Student: The target is a BLUF domain-containing protein from an unclassified Brevundimonas: MYRLIYVSDARGAAGANLFVLADILGASERNNRRDRLSGVLVQHDGRFLQQLEGARVDLDRLMGRLRVDPRHGDIRVLHDAPIAARTMHWPMAHPPLTPALKAFMIAPDPAIGAARVPEMLREAAAALPAAA

The starting binder is this nanobody, with both chains numbered sequentially: EVQLQASGGGLVQAGGSLRLSCAASGSNFRALVMAWYRQSPGKERELVAKSFEDATEYADSVKGRFTISNDAAKNTVDLQMNSLKPEDTAVYYCNALAFVRSGRDLSLNDVWGQGTQVTVSS

In silico complex, binder last:
Amino acid sequence: MYRLIYVSDARGAAGANLFVLADILGASERNNRRDRLSGVLVQHDGRFLQQLEGARVDLDRLMGRLRVDPRHGDIRVLHDAPIAARTMHWPMAHPPLTPALKAFMIAPDPAIGAARVPEMLREAAAALPAAA
Amino acid sequence: EVQLQASGGGLVQAGGSLRLSCAASGSNFRALVMAWYRQSPGKERELVAKSFEDATEYADSVKGRFTISNDAAKNTVDLQMNSLKPEDTAVYYCNALAFVRSGRDLSLNDVWGQGTQVTVSS
């Protein structure tokens, strides 16, 4: 089980048209459910931030697709390391942005991204539907 | 479980205005895209307007006359309808494309509300 975190720059319509993001979220939910991947995706300041958890082979196949996707570019992997257990259980989630996430995405610092991003995304995800 | 409640319909003269409101209730859902559709008798349901975060889209027939707006804090979406015409007469439905939790699963579903009648007299 691995966790992968990346930042990328939105390109073309994806940076200007949020309905493109809605299409990305829909397709990602279907593909990640099929491939037993978990994902959280946010967009701010012309950038995407995504955290993914899954098996090595499934993550590598997904990253191969992402690197050729014209809707973003300049992918910068902030973290790619083994984890003991899955901590995210949704095929795709899109939480509301918090002030901490906005600040990070305006000036992504790779030196602290691996330590800070999982915590910031977990806090943002608390606003998503939960079991009663 | 998840419910959309539309309100604000009624009878208005041509050239008048109405504001429709749609509120979502339930703690196991989060809307991604919220939309208004309408259906006239004998016709298929058609998209009027949709909203996702700051983005909006409108049917050509209502562009410039209708404005969709959302309030993420209240889980509401409103449709301001100005310069109403008799051909705007229809039942208006709100719709959400939303992440919905079912047990441990989170899936992307369409959720529909009950309609509200808008009648525009000449």
């Amino acid at each position: 089980m691995y966790r992968l975190i990346y930042v990328s720059d939105a390109r073309g319509a994806a940076g200007a048209n949020l309905f493109v993001l809605a299409d990305i979220l829909g397709a990602s939910e279907r593909n990640n459910r099929r491939d037993r991947l978990s994902g959280v995706l946010v967009q701010h300041d012309g950038r995407f931030l995504q955290q993914l958890e899954g098996a090595r082979v499934d993550l590598d196949r997904l990253m191969g697709r992402l690197r050729v996707d014209p809707r973003h570019g300049d992918i910068r992997v902030l973290h790619d390391a083994p984890i003991a257990a899955r901590t995210m259980h949704w095929p795709m989630a899109h939480p509301p942005l918090t002030p901490a996430l906005k600040a990070f995405m305006i000036a992504p610092d790779p030196a602290i991204g691996a330590a800070r991003v999982p915590e910031m995304l977990r806090e943002a995800a608390a606003a998503l539907p939960a079991a009663a | 479980e998840v419910q959309l409640q539309a309100s604000g319909g009624g009878l208005v003269q041509a050239g008048g205005s109405l504001r429709l409101s749609c509120a979502a209730s339930g703690s196991n859902f989060r809307a991604l895209v919220m939309a208004w559709y309408r259906q006239s008798p004998g016709k298929e349901r058609e998209l009027v307007a949709k909203s996702f975060e700051d983005a909006t889209e409108y049917a050509d027939s209502v562009k410039g006359r209708f404005t969709i707006s959302n309030d993420a804090a209240k889980n509401t979406v409103d449709l301001q309808m100005n310069s109403l015409k008799p051909e705007d007469t229809a039942v208006y439905y709100c719709n959400a494309l939303a992440f919905v939790r079912s047990g441990r699963d989170l899936s992307l579903n369409d959720v529909w509300g009950q309609g509200t009648q808008v009648t525009v007299s000449s």

Tutor: All the structures and binding outcomes here are computed, and none is measured.

Student: What does asparagine in place of the binder's Arg30, in CDR1, do?

Tutor: Predicted affinity falls, so the starting design remains the parent. Neither version is placed reliably on the target, so contacts cannot explain why.

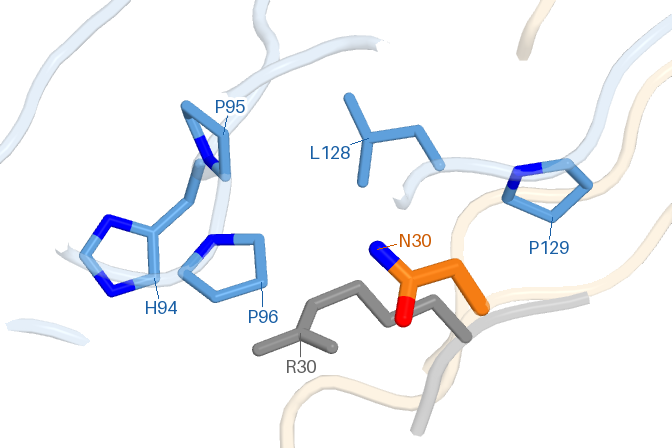
Asparagine (orange) in place of Arg30 (gray), with target residues in blue, including Pro96, Leu128 and Pro129. The close-ups each come from a single predicted structure, whose polar contacts are dashed; only those that persist from model to model count as bonds in the text.

Student: And methionine in place of Glu57, in CDR2?

Tutor: That is also a predicted loss, again with no dependable complex to interpret.

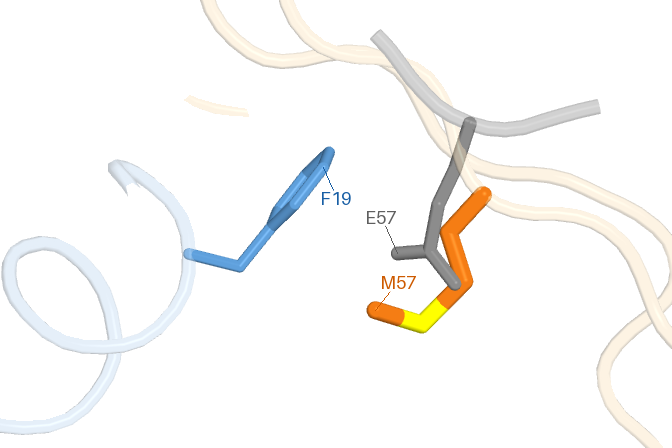
Methionine in place of Glu57, with target Phe19.

Student: What about tyrosine in place of Phe99, in CDR3?

Tutor: It gives a large predicted gain, and this mutant becomes the parent. The binder now has a well-defined position, with Tyr99 hydrogen-bonding to the target backbone at Met92 and His94 and resting against Met92, Ala93, Leu128 and Pro129. The added hydroxyl probably anchors the ring.

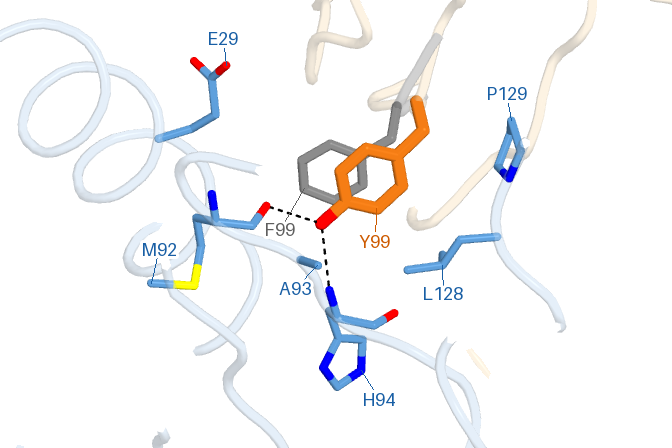
Tyrosine in place of Phe99, with target Met92, Ala93, His94, Leu128 and Pro129.

Student: How does tyrosine in place of Phe52, in CDR2, fare?

Tutor: Predicted binding is much weaker. Phe52 sits among the target's Leu18, Phe19, Leu21, Ala22 and His94, while the mutant has no reliable placement. A hydroxyl may be costly to bury in this mostly nonpolar patch.

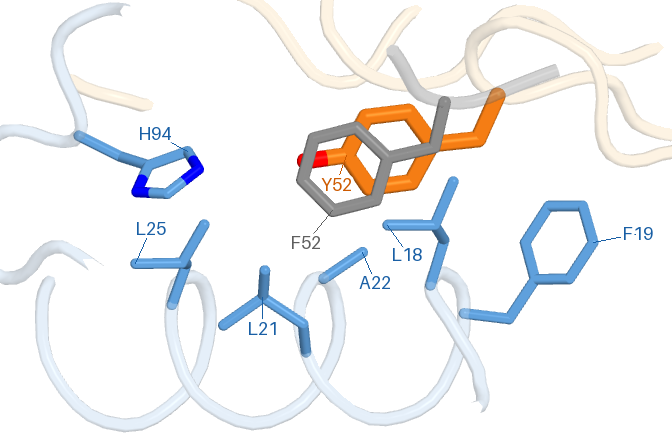
Tyrosine in place of Phe52, with target Leu18, Phe19, Leu21 and Ala22.

Student: And methionine in place of Tyr99?

Tutor: Predicted affinity falls sharply, and the binding position becomes uncertain. Methionine lacks both the ring and the hydroxyl, so it presumably cannot hold the target backbone as tyrosine does.

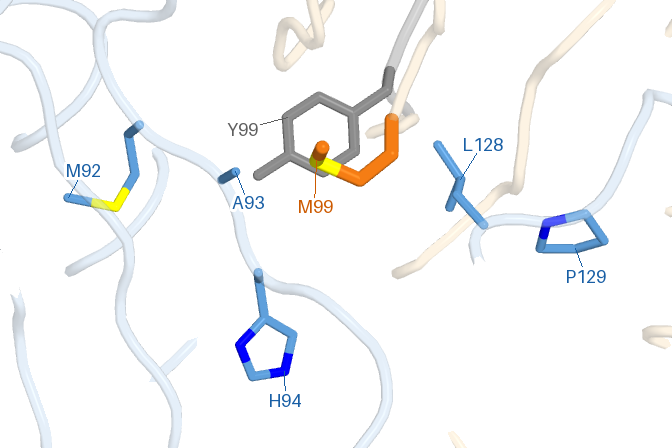
Methionine in place of Tyr99, with target Met92, Ala93 and His94.

Student: What follows from lysine in place of Leu108, in CDR3?

Tutor: A large predicted loss. Leu108 lies against the target's helical Leu25 and Glu29. Lysine could in principle pair with that glutamate, but no convincing complex emerges, suggesting that leucine's nonpolar fit matters more.

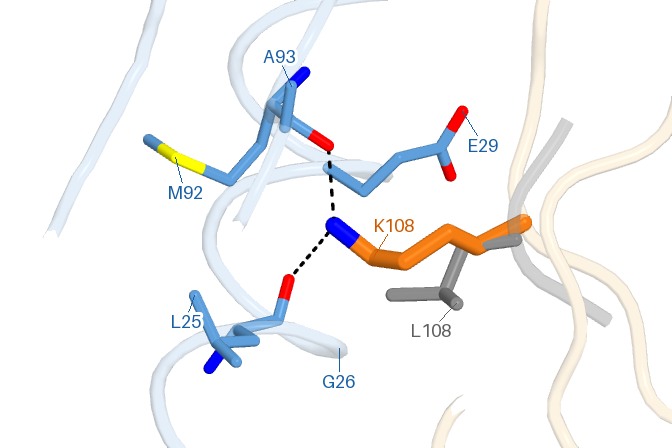
Lysine in place of Leu108, with target Leu25 and Glu29.

Student: How about isoleucine in place of Arg30?

Tutor: This mutant is expected to be a weaker binder. Arginine reaches the target's Pro96, Leu128 and Pro129, whereas the shorter isoleucine keeps only Pro129. Binder Asp105 also loses its salt bridge to target Arg33, which a new hydrogen bond from the Leu108 backbone to target Glu29 apparently cannot offset.

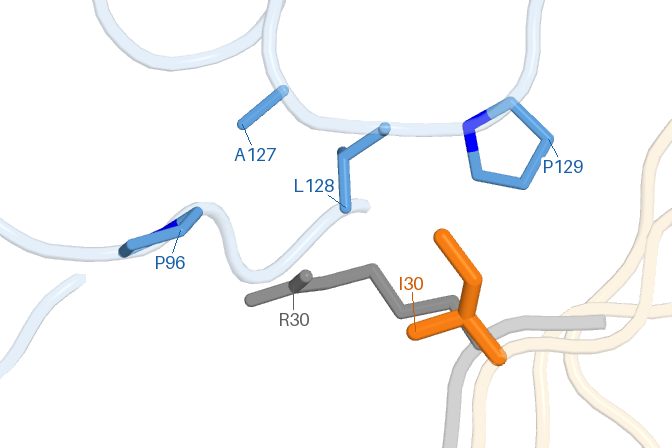
Isoleucine in place of Arg30, with target Pro96, Leu128 and Pro129.

Student: And isoleucine in place of Asn28, in CDR1?

Tutor: Predicted binding is about the same, so the parent stays. Asn28 only grazes target Pro129, and isoleucine makes no lasting contact. Nearby, binder Phe29 takes over from Arg30 against target Leu128 and Pro129.

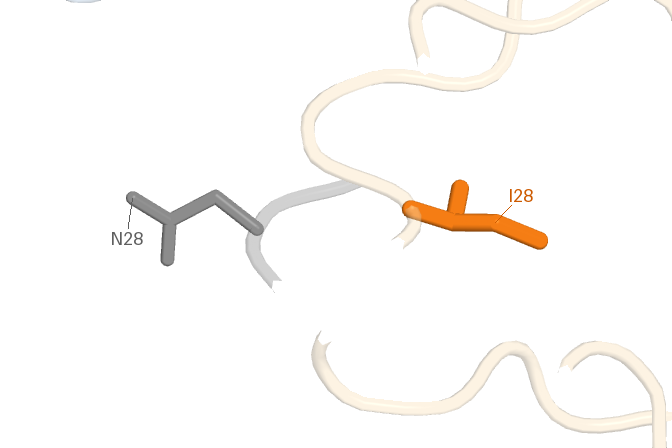
Isoleucine in place of Asn28, with the old binder laid onto the new pose and no target residue close enough to draw.

Student: What does threonine in place of Glu53, in CDR2, do?

Tutor: It is predicted to diminish binding greatly. Glu53 hydrogen-bonds to target His94, and the mutant cannot be placed with confidence. Threonine may be too short to supply that bond.

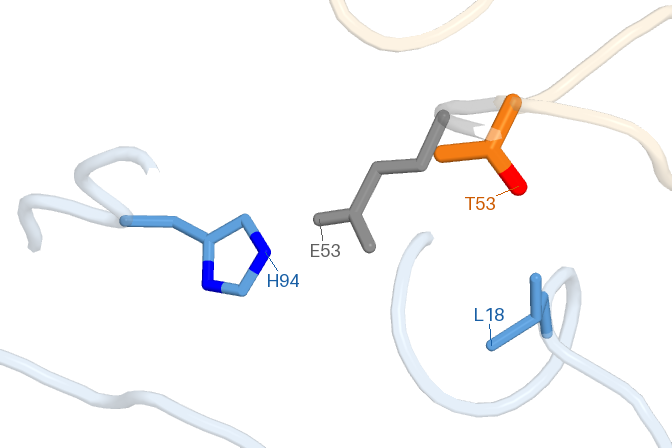
Threonine in place of Glu53, with target Leu18 and His94.

Student: And leucine in place of Arg101, in CDR3?

Tutor: Predicted affinity rises, and the swap joins Tyr99 in the parent. Arginine hydrogen-bonds to the backbone of target Ala130 and touches Ala130 and Ala131. Leucine gives up that bond and settles against Pro129 and Ala130, a nonpolar stretch that plausibly suits it. Meanwhile, binder Leu106 gains target Leu128, and Tyr99 leaves target Pro129.

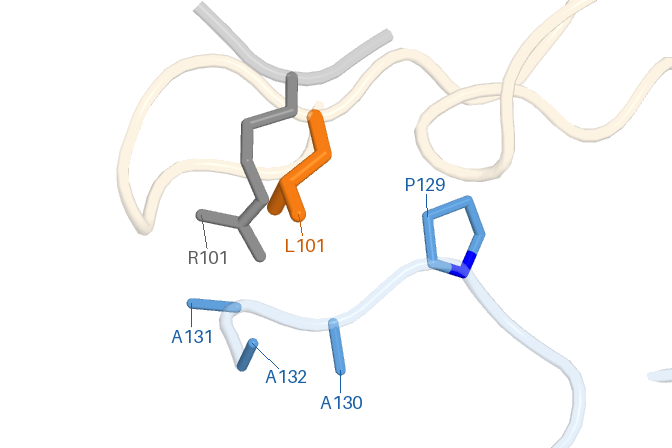
Leucine in place of Arg101, with target Pro129, Ala130 and Ala131.

Student: What about tyrosine in place of Leu106, also in CDR3?

Tutor: Predicted binding is far weaker. The backbone hydrogen bond to target Arg33 survives, as does contact with Trp90 and Pro129, but Leu128 is lost. The bigger ring may displace its neighbours, since Tyr99 shifts from target Met92 to Pro129, which binder Leu101 no longer touches.

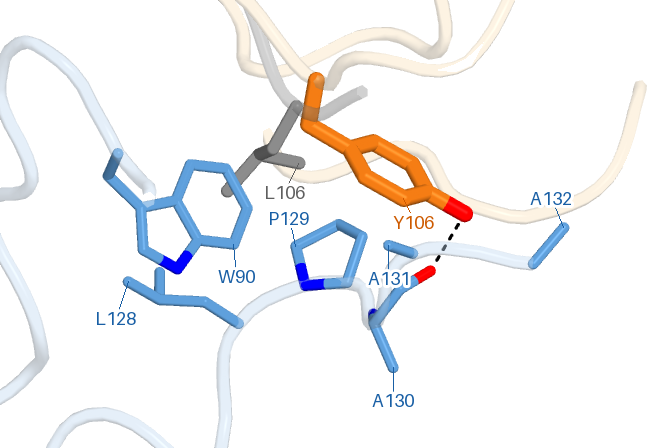
Tyrosine in place of Leu106, with target Trp90, Leu128 and Pro129.

Student: How does arginine in place of Lys50, in CDR2, fare?

Tutor: It is a large predicted loss, although arginine keeps lysine's contact with target Phe19 and adds a salt bridge to Asp23. The cost may lie elsewhere: Tyr99 loses its hydrogen bond and packing with target Met92, and Leu101 loses target Pro129.

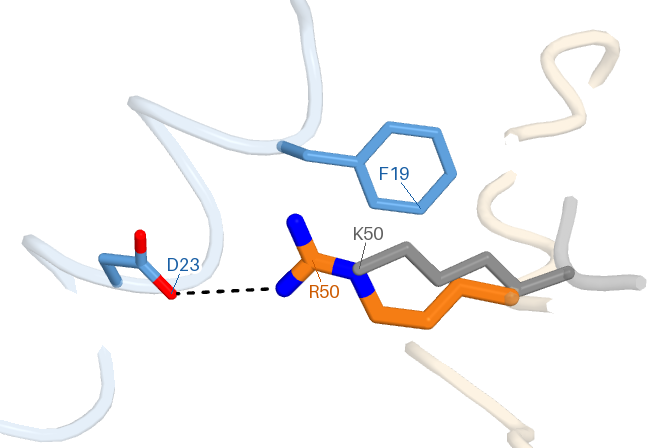
Arginine in place of Lys50, with target Phe19 and Asp23.

Student: With Leu101 present, what does phenylalanine in place of Tyr99 do?

Tutor: Predicted affinity falls steeply. The ring still meets the target's Met92 and Ala93, but the hydrogen bonds to its backbone disappear. Only the hydroxyl is removed, which supports its role as an anchor.

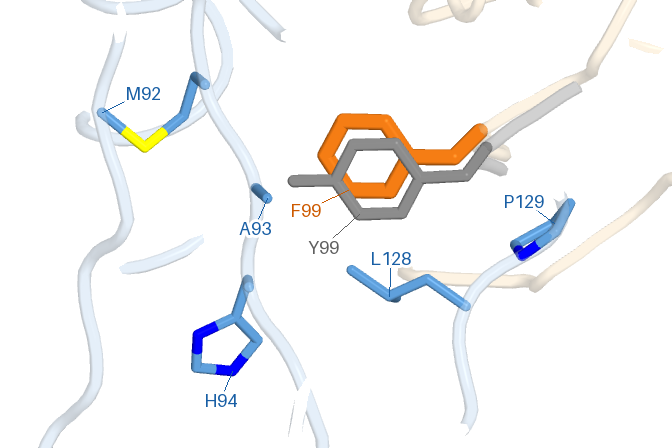
Phenylalanine in place of Tyr99, with target Met92, Ala93 and His94.

Student: And phenylalanine in place of Leu101?

Tutor: That mutant is expected to be a much weaker binder. The ring keeps target Pro129 and Ala130 and adds Ala131, but binder Tyr99 and Leu106 both lose target Leu128, and Leu106 loses Pro129 too. Extra bulk seems to spoil the neighbouring fit.

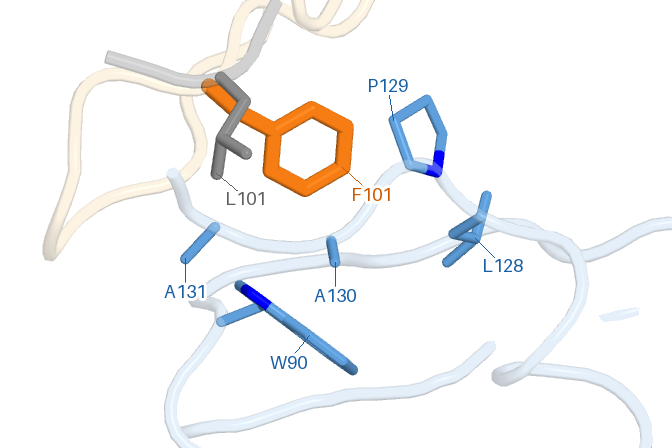
Phenylalanine in place of Leu101, with target Leu128, Pro129, Ala130 and Ala131.

Student: What comes of tyrosine in place of Asn28?

Tutor: A predicted loss. Tyrosine makes fuller contact with target Pro129, perhaps at the expense of binder Arg30, which loses target Pro96 and Pro129. Leu101 also parts from target Ala130.

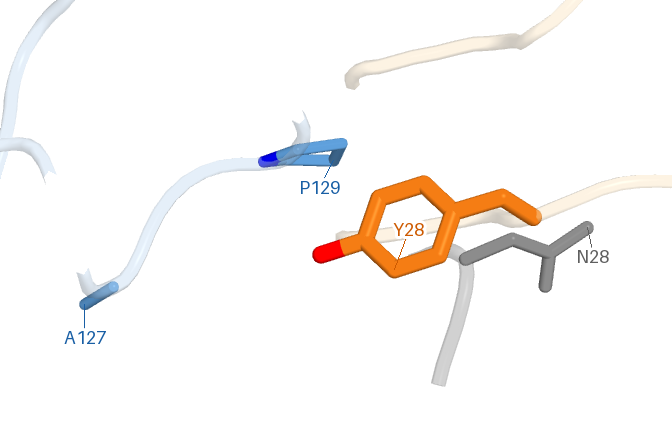
Tyrosine in place of Asn28, with target Ala127 and Pro129.

Student: And phenylalanine in place of Lys50?

Tutor: This swap is predicted to diminish binding substantially. The ring touches target Leu18 as well as Phe19, and other contacts form, but binder Phe52 loses Phe19 and binder Ala55 loses Leu18. Like arginine, it may be too bulky to preserve the parent's fit.

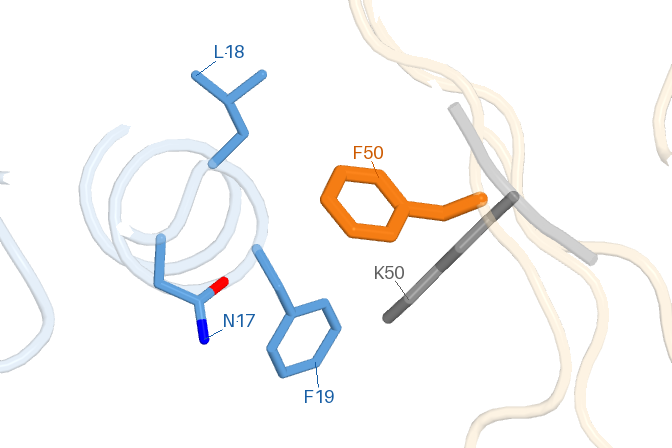
Phenylalanine in place of Lys50, with target Leu18 and Phe19.

Student: How about aspartate in place of Asn28?

Tutor: Predicted affinity is essentially unchanged, and the parent keeps asparagine. Either residue merely brushes target Pro129, so the charge probably has little to act on.

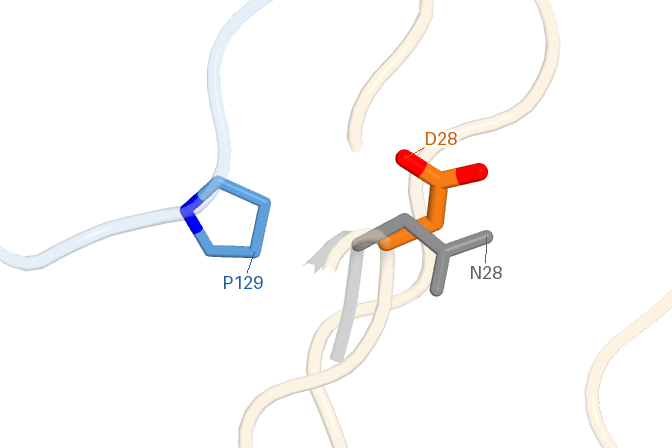
Aspartate in place of Asn28, with target Pro129.

Student: And phenylalanine in place of Leu97, in CDR3?

Tutor: It is predicted to boost binding, and the swap is kept. Leucine hardly reaches target Ala22, while phenylalanine lies against Ala22 and Gly26. These small helical residues probably leave a hollow that the ring fills, outweighing the contact Tyr99 loses with target Leu128.

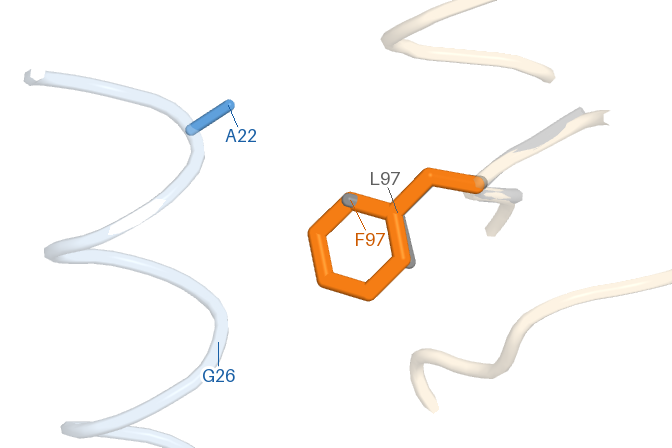
Phenylalanine in place of Leu97, with target Ala22 and Gly26.

Student: Which design comes out best overall?

Tutor: The one carrying Phe97, Tyr99 and Leu101, with a confidently modelled interface and far stronger predicted binding than the start: EVQLQASGGGLVQAGGSLRLSCAASGSNFRALVMAWYRQSPGKERELVAKSFEDATEYADSVKGRFTISNDAAKNTVDLQMNSLKPEDTAVYYCNAFAYVLSGRDLSLNDVWGQGTQVTVSS

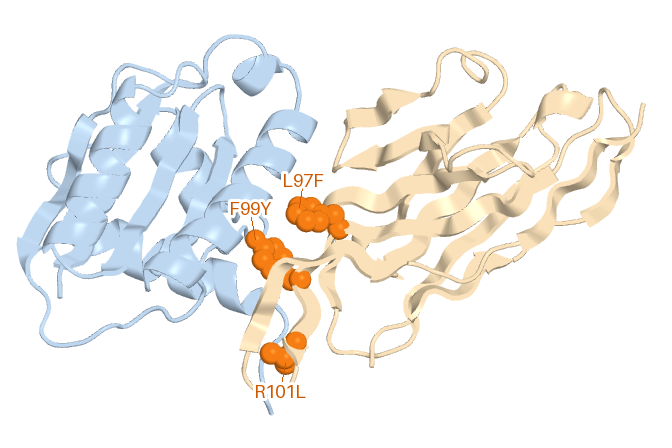
The whole final complex, with the target pale blue, the binder pale orange and the side chains that differ from the start as orange spheres.

Student: So what does this target want from a binder?

Tutor: The predictions favor tyrosine at binder position 99, bonded to the target backbone at Met92 and His94, with nonpolar side chains around it. Along the target's helix, binder Phe52 covers Leu18, Phe19, Leu21 and Ala22, binder Phe97 meets Ala22 and Gly26, and binder Leu108 meets Leu25 and Glu29. Beside target Pro129, leucines at 101 and 106 do better than the aromatics tried.

They also favor keeping the binder's long, charged Arg30, Lys50 and Glu53, though Glu53 ends up against target Leu18 instead of bonding to His94. Binder Asp105 pairs with target Arg33 but is untested, and position 28 appears to contribute little.

They argue against polar swaps at 52 and 108, shorter side chains at 30 and 53, and bulky ones at 28, 50, 101 and 106. A new contact, even a salt bridge, can come with weaker predicted binding when established contacts give way.